# Refining a nanobody against a DUF559 protein

An arginine on a helix of the target, a DUF559 domain-containing protein from Plesiomonas shigelloides, offers its long, charged side chain to a nanobody. All structures and binding effects described here are computed rather than measured.

Target sequence: MLVMSEIEARRLLGGQSAIKAKPTSDAKNKKAQERKLRSEVFAQLVGLPKPVSEYVFHPTRKWRLDFAWPEYRLALEIHGGVYSGGRHTRGAGFTEDREKMNEAALLGWTVIEATAEQVRSGKLRGWVERALQRRRIGG

Starting nanobody: QVQLQESGGGLVQAGGSLRLSCAASGSISRLNSITWYRQAPGKQREWVATMSDDGDAYYASSVEGRFTLSRDNAKNTVYLQMNSLKPEDTAVYYCNLWLGLRTYWGQGTQVTVSS

Predicted structure:
């Protein structure tokens, strides 16, 4: 009977317990850039009807919309990592994001997607204003 | 009912300064936010800056450090001080505010920055 020794199992699993997970300097920089980008988005939305952040829109899945006006079924998805091969441009992450967007659409959501450059250019606010106006008129 | 009136535009050389005014009248709370936009010919309107109802100022990155907002609540007027002007700042400047889903726009004031 061949069994893995308790020492071998502990070495594979337990030897990592003392290592603290710290972000790399690249990971810290990306998080700082994401926080700055969210702050820039909030700054552009000042004076408009106030959205909620990180809104769970789906009845059974824990998907989150970056910013949402649930009463209008309107949301924003902000993409800070598009140029570095972020979630929306690669493999399984891309597929899951398409599933998330399709399910939002089926639940009646309009999702505006913007890159960091589109936020910084001021285009995002214009798109949000048009979308809010259409919710009032298009009903 | 709210009315907005921009003023202070004109022709200026690069590196120069202008001060725009946005005067609000009608039934308006002193706490309303006022936003500046600009539109160059053939381009979509772009956000420039917002003076919040709390008196905080927010700027697009293309103008931060060069433009400064201030507010005179007694006159219901927001000012946009524009310094170090560049030719790419050439546009019609509009002010705007929102009450619920209603928006109100001024007529616009032309800013032209020559080389």

Numbering is sequential along each chain, rather than by an antibody scheme. That arginine, Arg125, hydrogen-bonds to the nanobody's Thr35 and Tyr37. Below, mutated residues always belong to the nanobody, and the partners they touch belong to the target. Each variant is compared with the parent sequence, the best design so far.

## 1. N96F/L101Y

In CDR3, Asn96 grazes Arg125 and Glu129, while Leu101 rests against Tyr72, Leu132 and Arg136. With both mutations introduced, the predicted verdict is severe impairment. No reliable pose emerges. Either aromatic ring may be too bulky for its position.

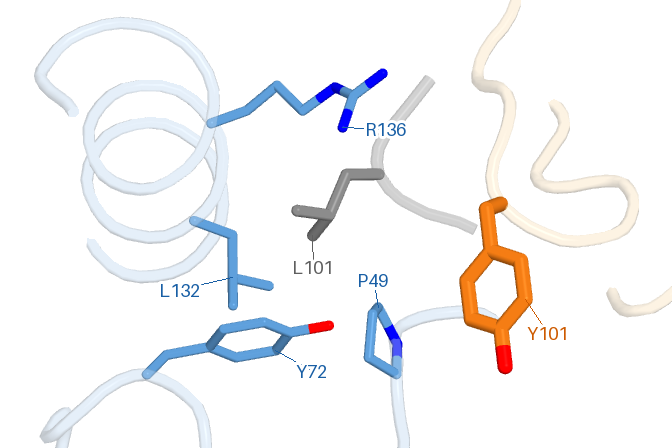
L101Y near target Tyr72, Leu132 and Arg136, with the old side chain gray, the new one orange and target residues blue. Each close-up shows one of several predicted models, with close polar atoms joined by dashes; some don't hold up in repeat predictions, and the text doesn't count them.

## 2. S33G/Y58D/N96H/L101V

Asn96 and Leu101 change again, along with Ser33, which brushes Val46 and Gly47, and Tyr58, which covers Ala43 and Val46. This variant is expected to underperform the parent sequence badly. Its placement is uncertain, perhaps partly because aspartate suits that nonpolar patch poorly.

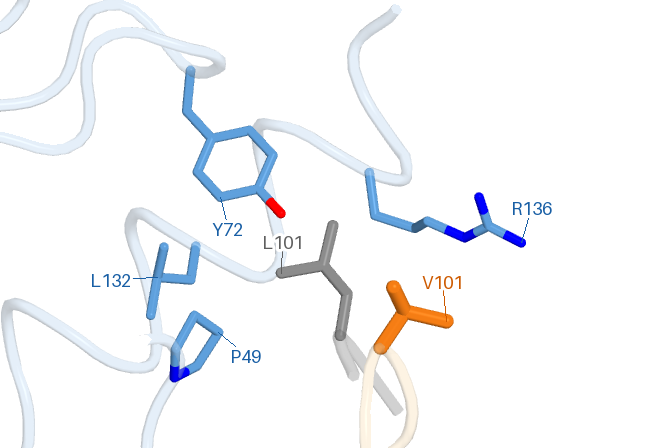
L101V beside target Tyr72, Leu132 and Arg136.

## 3. S33I/R102Y

Ser33 sits at the edge of the interface, and Arg102 has no lasting partner. Against the parent sequence, the pair likely loses heavily on binding. The complex cannot be modelled confidently, which these sparse contacts do not explain.

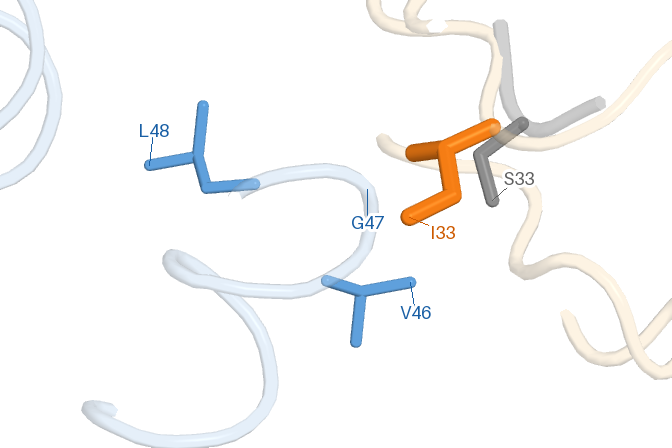
S33I near target Val46, Gly47 and Leu48.

## 4. S33Y/T50S/N96E/G100A

Thr50 leans on Val46 and Gly100 skims Pro49, while Ser33 and Asn96 make their light contacts. The computed verdict is a large loss, with no dependable pose. One possible cause is that the new glutamate repels the target's Glu129.

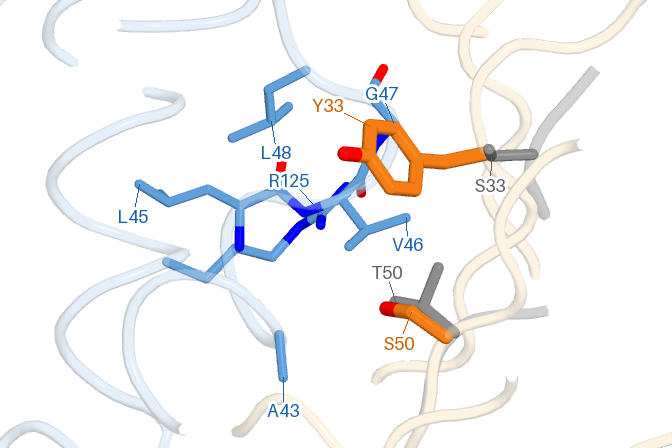
S33Y and T50S around target Val46, Gly47 and Arg125.

## 5. S52D/G100Y/L101H/T103S

Ser52 just reaches Val46, and Thr103 hydrogen-bonds to Gln133. Gly100 and Leu101 lie by Pro49 and Leu132, respectively. The variant is predicted to fall far behind its parent and has no convincing pose. Histidine may be too polar to replace leucine, though any of the mutations could contribute.

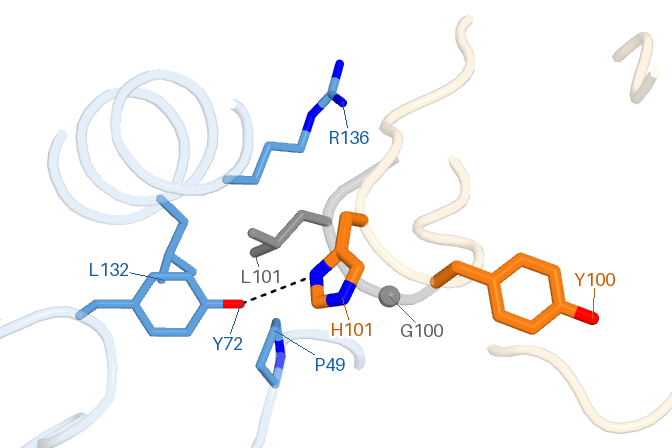
L101H and G100Y near target Pro49, Tyr72, Leu132 and Arg136.

## 6. W98N/T103H

Trp98 spreads across Leu48, Pro49, Glu129, Leu132 and Gln133, the last also Thr103's partner. This pair likely loses by a wide margin. No trustworthy complex results, plausibly because a small, polar asparagine cannot cover the target's leucines and proline.

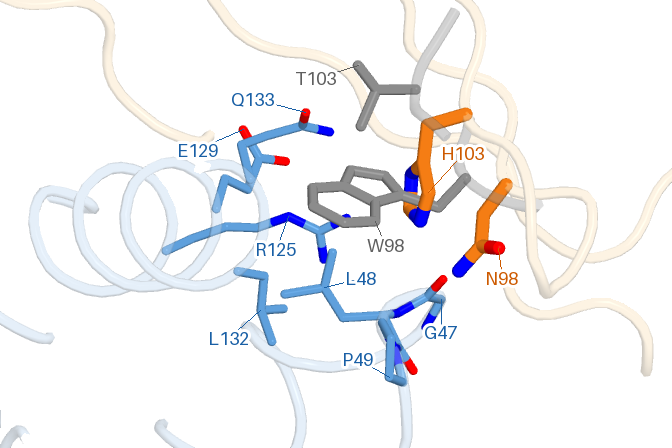
W98N and T103H facing target Leu48, Pro49, Glu129, Leu132 and Gln133.

## 7. T35Q/T50Q/Y58D/L101D

Thr35 bonds to Arg125, Thr50 and Tyr58 share Val46, and Leu101 meets Tyr72, Leu132 and Arg136. With these mutations, binding is predicted to suffer greatly. The pose is unresolved, and placing aspartates against two largely nonpolar patches is a plausible cause.

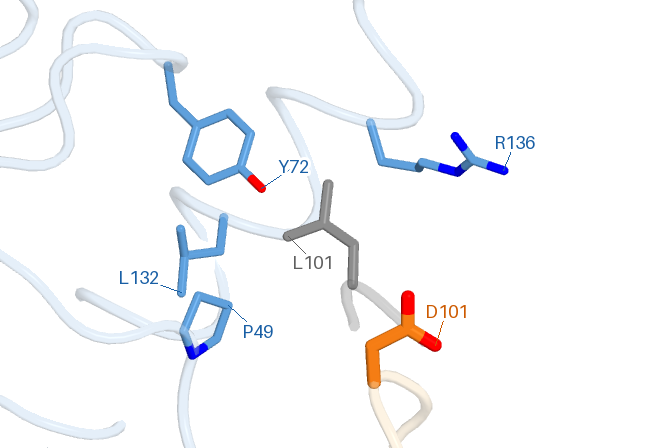
L101D beside target Tyr72, Leu132 and Arg136.

## 8. R30S/W98F

Arg30 in CDR1 has no regular partner, whereas Trp98 lies over the patch around Leu48, Pro49 and Leu132. This variant is expected to outbind its parent by far, and it becomes the parent sequence.

Ser30 stays clear of the target. Phe98 keeps tryptophan's contacts except Gln133. The nanobody's framework residues Tyr37, Gln44 and Glu46 gain packing on the target's Gly126, Lys123 and Gly122, respectively, although the Tyr37 bond to Arg125 and the Leu101 contact with Leu132 lapse. The smaller ring may let the framework settle closer, but neither mutation is tested alone.

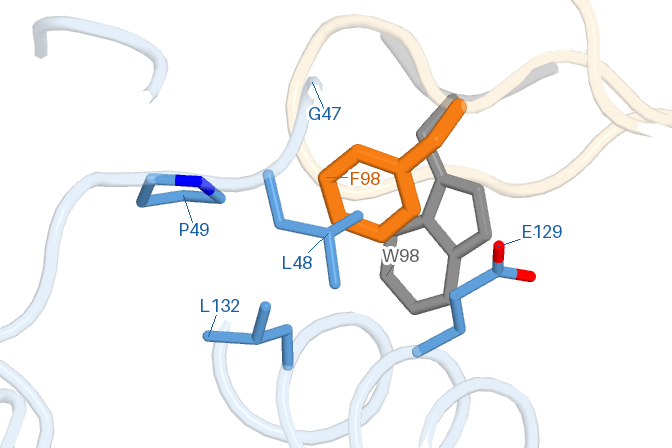
W98F against target Leu48, Pro49, Glu129 and Leu132.

## 9. S52G/N96D/F98L/R102L

In the new parent, Ser52 grazes Val46, Asn96 hydrogen-bonds to Glu129, Phe98 covers its patch, and Arg102 lies against Arg136 despite their like charges. The variant likely loses heavily on binding.

The pose shifts. Asp96 puts negative charge beside Glu129, Leu98 touches only Gly47 and Leu48, and the nanobody's Tyr37 loses its bond to Glu129. Repulsion and reduced coverage probably outweigh the contacts gained elsewhere.

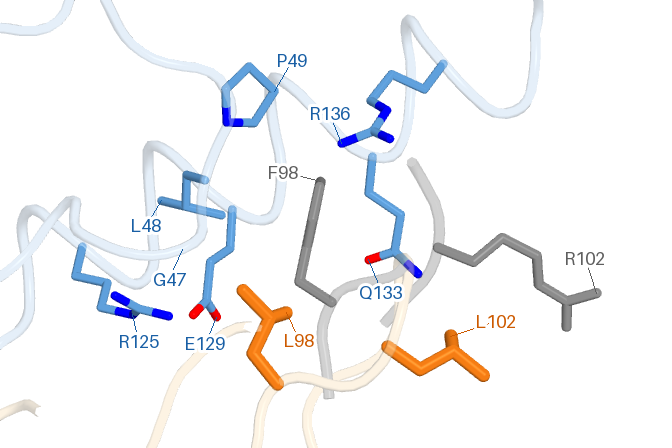
F98L and R102L near target Gly47, Leu48, Gln133 and Arg136.

## 10. T35N/T50A/D56E/Y58L

Thr35 bonds to Arg125, Thr50 brushes Val46 and Arg125, Asp56 sits against the like-charged Glu6, and Tyr58 covers Ala43 and Val46. The predicted verdict is strong impairment, without a reliable pose. Asparagine may not reproduce threonine's bond geometry, and leucine lacks tyrosine's flat face.

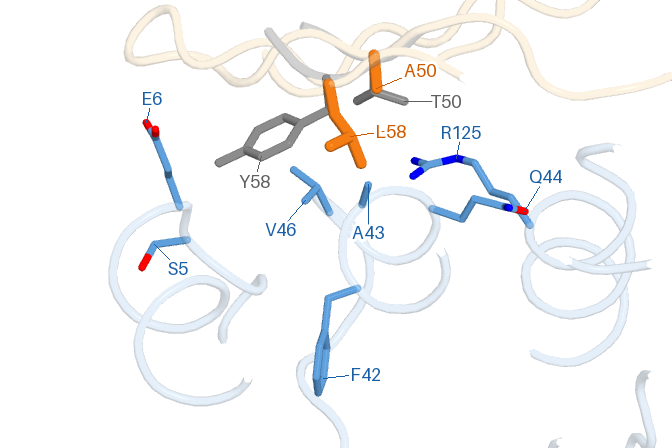
Y58L and T50A near target Ala43, Val46 and Arg125.

## 11. A57G/G100R

Ala57 has no persistent contact, and Gly100 only skims Arg136. The variant is expected to track the parent sequence closely, so neither mutation is kept. Gly57 remains out of contact and Arg100 still only skims Arg136, suggesting that these changes add little to the interface.

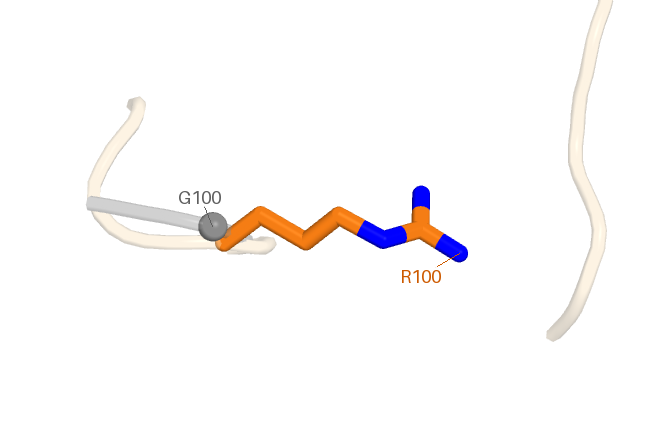
G100R, with no target residue close enough to be drawn.

## 12. T35Q/F98S

Thr35 holds Arg125, while Phe98 lies on Leu48, Pro49, Glu129 and Leu132. Against the parent sequence, this pair likely binds far more weakly. No confident complex forms. Serine would leave the nonpolar patch bare, and glutamine may be too long for threonine's place.

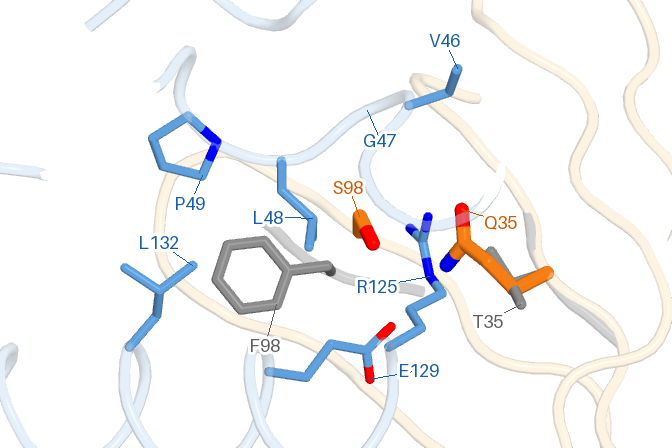
F98S and T35Q facing target Leu48, Pro49, Arg125 and Leu132.

## 13. D56I/Y58L

In CDR2, Asp56 abuts Glu6, and Tyr58 rests on Ala43 and Val46. The computed verdict is a steep decline, with an uncertain pose. Removing a like-charge pairing ought to help, so suspicion falls on the lost ring, though isoleucine may also fit poorly.

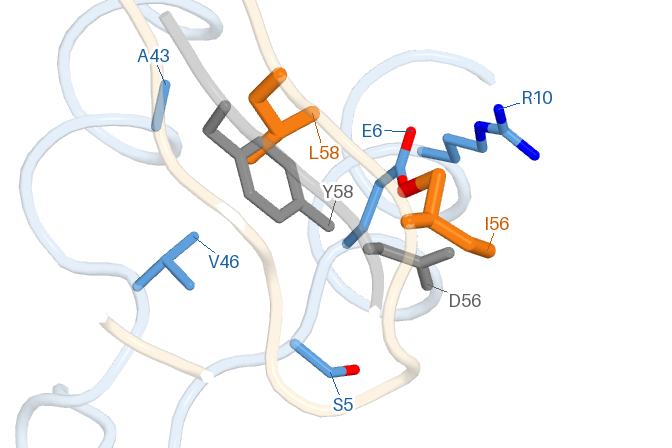
Y58L and D56I near target Glu6, Ala43 and Val46.

## 14. N32Q/D56R/G100R/T103A

Asn32 has no steady partner, Asp56 abuts Glu6, and Gly100 skims Arg136. Thr103 touches Glu129 and bonds to Gln133 through both side chain and backbone. This variant is predicted to outbind its parent, and all four mutations are carried forward.

Gln32 and Arg56 make no lasting contact, Arg100 stays peripheral, and Ala103 keeps only the backbone bond. The nanobody's Tyr37 regains its bond to Arg125, and Leu101 again meets Leu132. Relief of the repulsion with Glu6 may help, but no mutation can be credited individually.

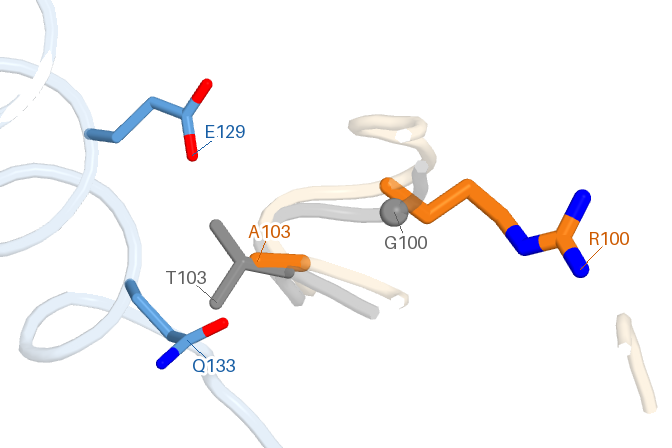
T103A and G100R, with target Glu129 and Gln133.

## 15. S33Q/T35L/Y58F/L101N

Ser33 brushes Gly47, Thr35 bonds to Arg125, and Tyr58 covers Ala43 and Val46. Leu101 now contacts Tyr72, Leu132, Arg135 and Arg136. The variant likely loses by a large margin and cannot be placed reliably. Leucine cannot supply Thr35's side-chain hydrogen bond, and asparagine probably packs worse than Leu101.

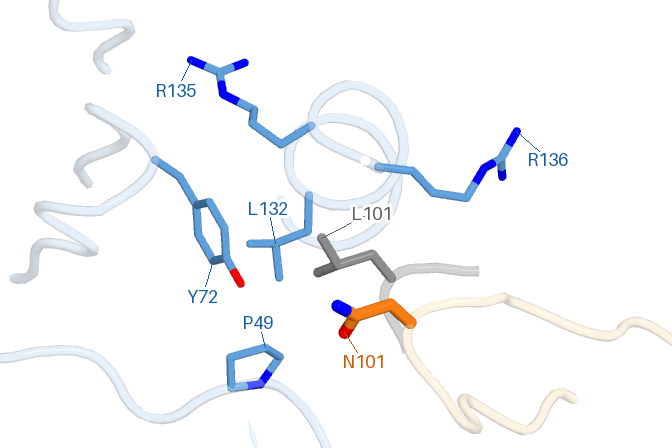
L101N near target Tyr72, Leu132, Arg135 and Arg136.

## 16. Y58W/L101N

Tyr58 and Leu101 occupy separate patches, around Val46 and Leu132, respectively. With both replaced, the predicted verdict is severe impairment.

Trp58 still covers Ala43 and Val46, but Asn101 leaves its patch for Ile137. The pose shifts, and the nanobody's Thr35 and Tyr37 both lose their bonds to Arg125. Leucine may therefore help hold the whole orientation, although the larger ring could share the blame.

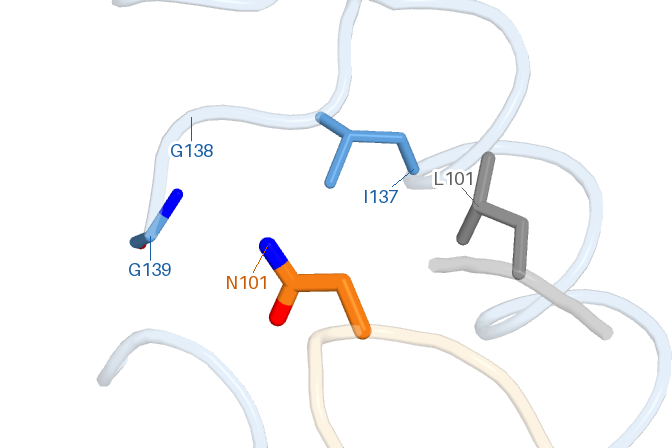
L101N beside target Ile137, Gly138 and Gly139.

## 17. S52M/Y58N

Ser52 lightly touches Val46, where Tyr58 packs alongside Ala43. This variant is expected to underperform the parent sequence substantially.

Met52 gains packing on Val46 and Gly47, but Asn58 only grazes Glu6, Ala43 and Val46. The nanobody also loses its Tyr37 bond to Arg125, its Gln44 contact with Lys123 and its Thr50 contact with Val46. Methionine apparently cannot make up for the missing ring.

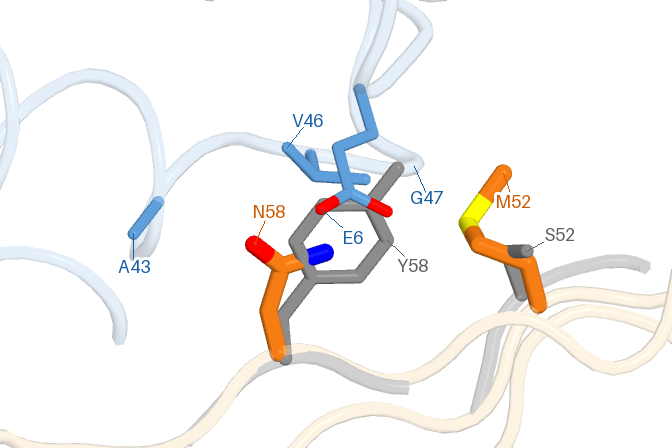
Y58N and S52M near target Glu6, Ala43, Val46 and Gly47.

## What the target wants

The best design is variant 14, carrying R30S/N32Q/D56R/W98F/G100R/T103A. It has a confidently modelled interface and is predicted to bind far better than the start.

Final nanobody: QVQLQESGGGLVQAGGSLRLSCAASGSISSLQSITWYRQAPGKQREWVATMSDDGRAYYASSVEGRFTLSRDNAKNTVYLQMNSLKPEDTAVYYCNLFLRLRAYWGQGTQVTVSS

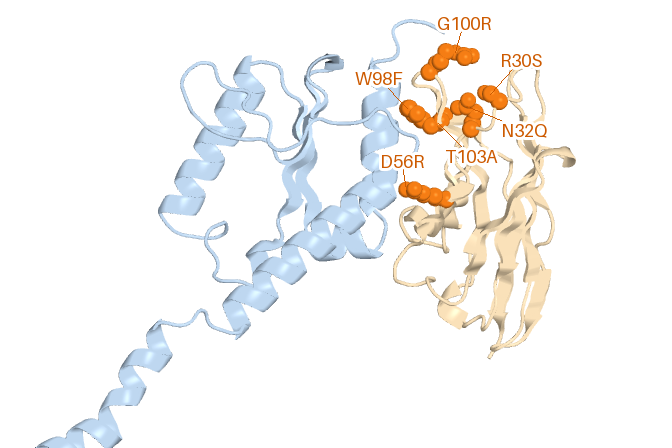
The final complex, with the target pale blue, the nanobody pale orange and the side chains that differ from the start as orange spheres.

The predictions favor a polar center, with the nanobody's Thr35 and Tyr37 bonding to the target's Arg125, and its Tyr37 and Asn96 bonding to Glu129. The framework contributes further: its Trp47 packs on the target's Ala43, Gln44, Gly122 and Arg125, and its Glu46 forms a salt bridge with Lys123.

Around that center, they favor well-fitted hydrophobic side chains on the nanobody: phenylalanine at 98 over the target's Leu48, Pro49 and Leu132, leucine at 101 against Tyr72 and Leu132, and tyrosine at 58 over Ala43 and Val46. Alanine suffices at 103, whose backbone bonds to Gln133.

They disfavor acidic residues facing the target's Glu129 and perhaps Glu6, small polar replacements at nanobody positions 58, 98 and 101, and replacing Thr35. Because every variant combines mutations, these preferences remain inferences.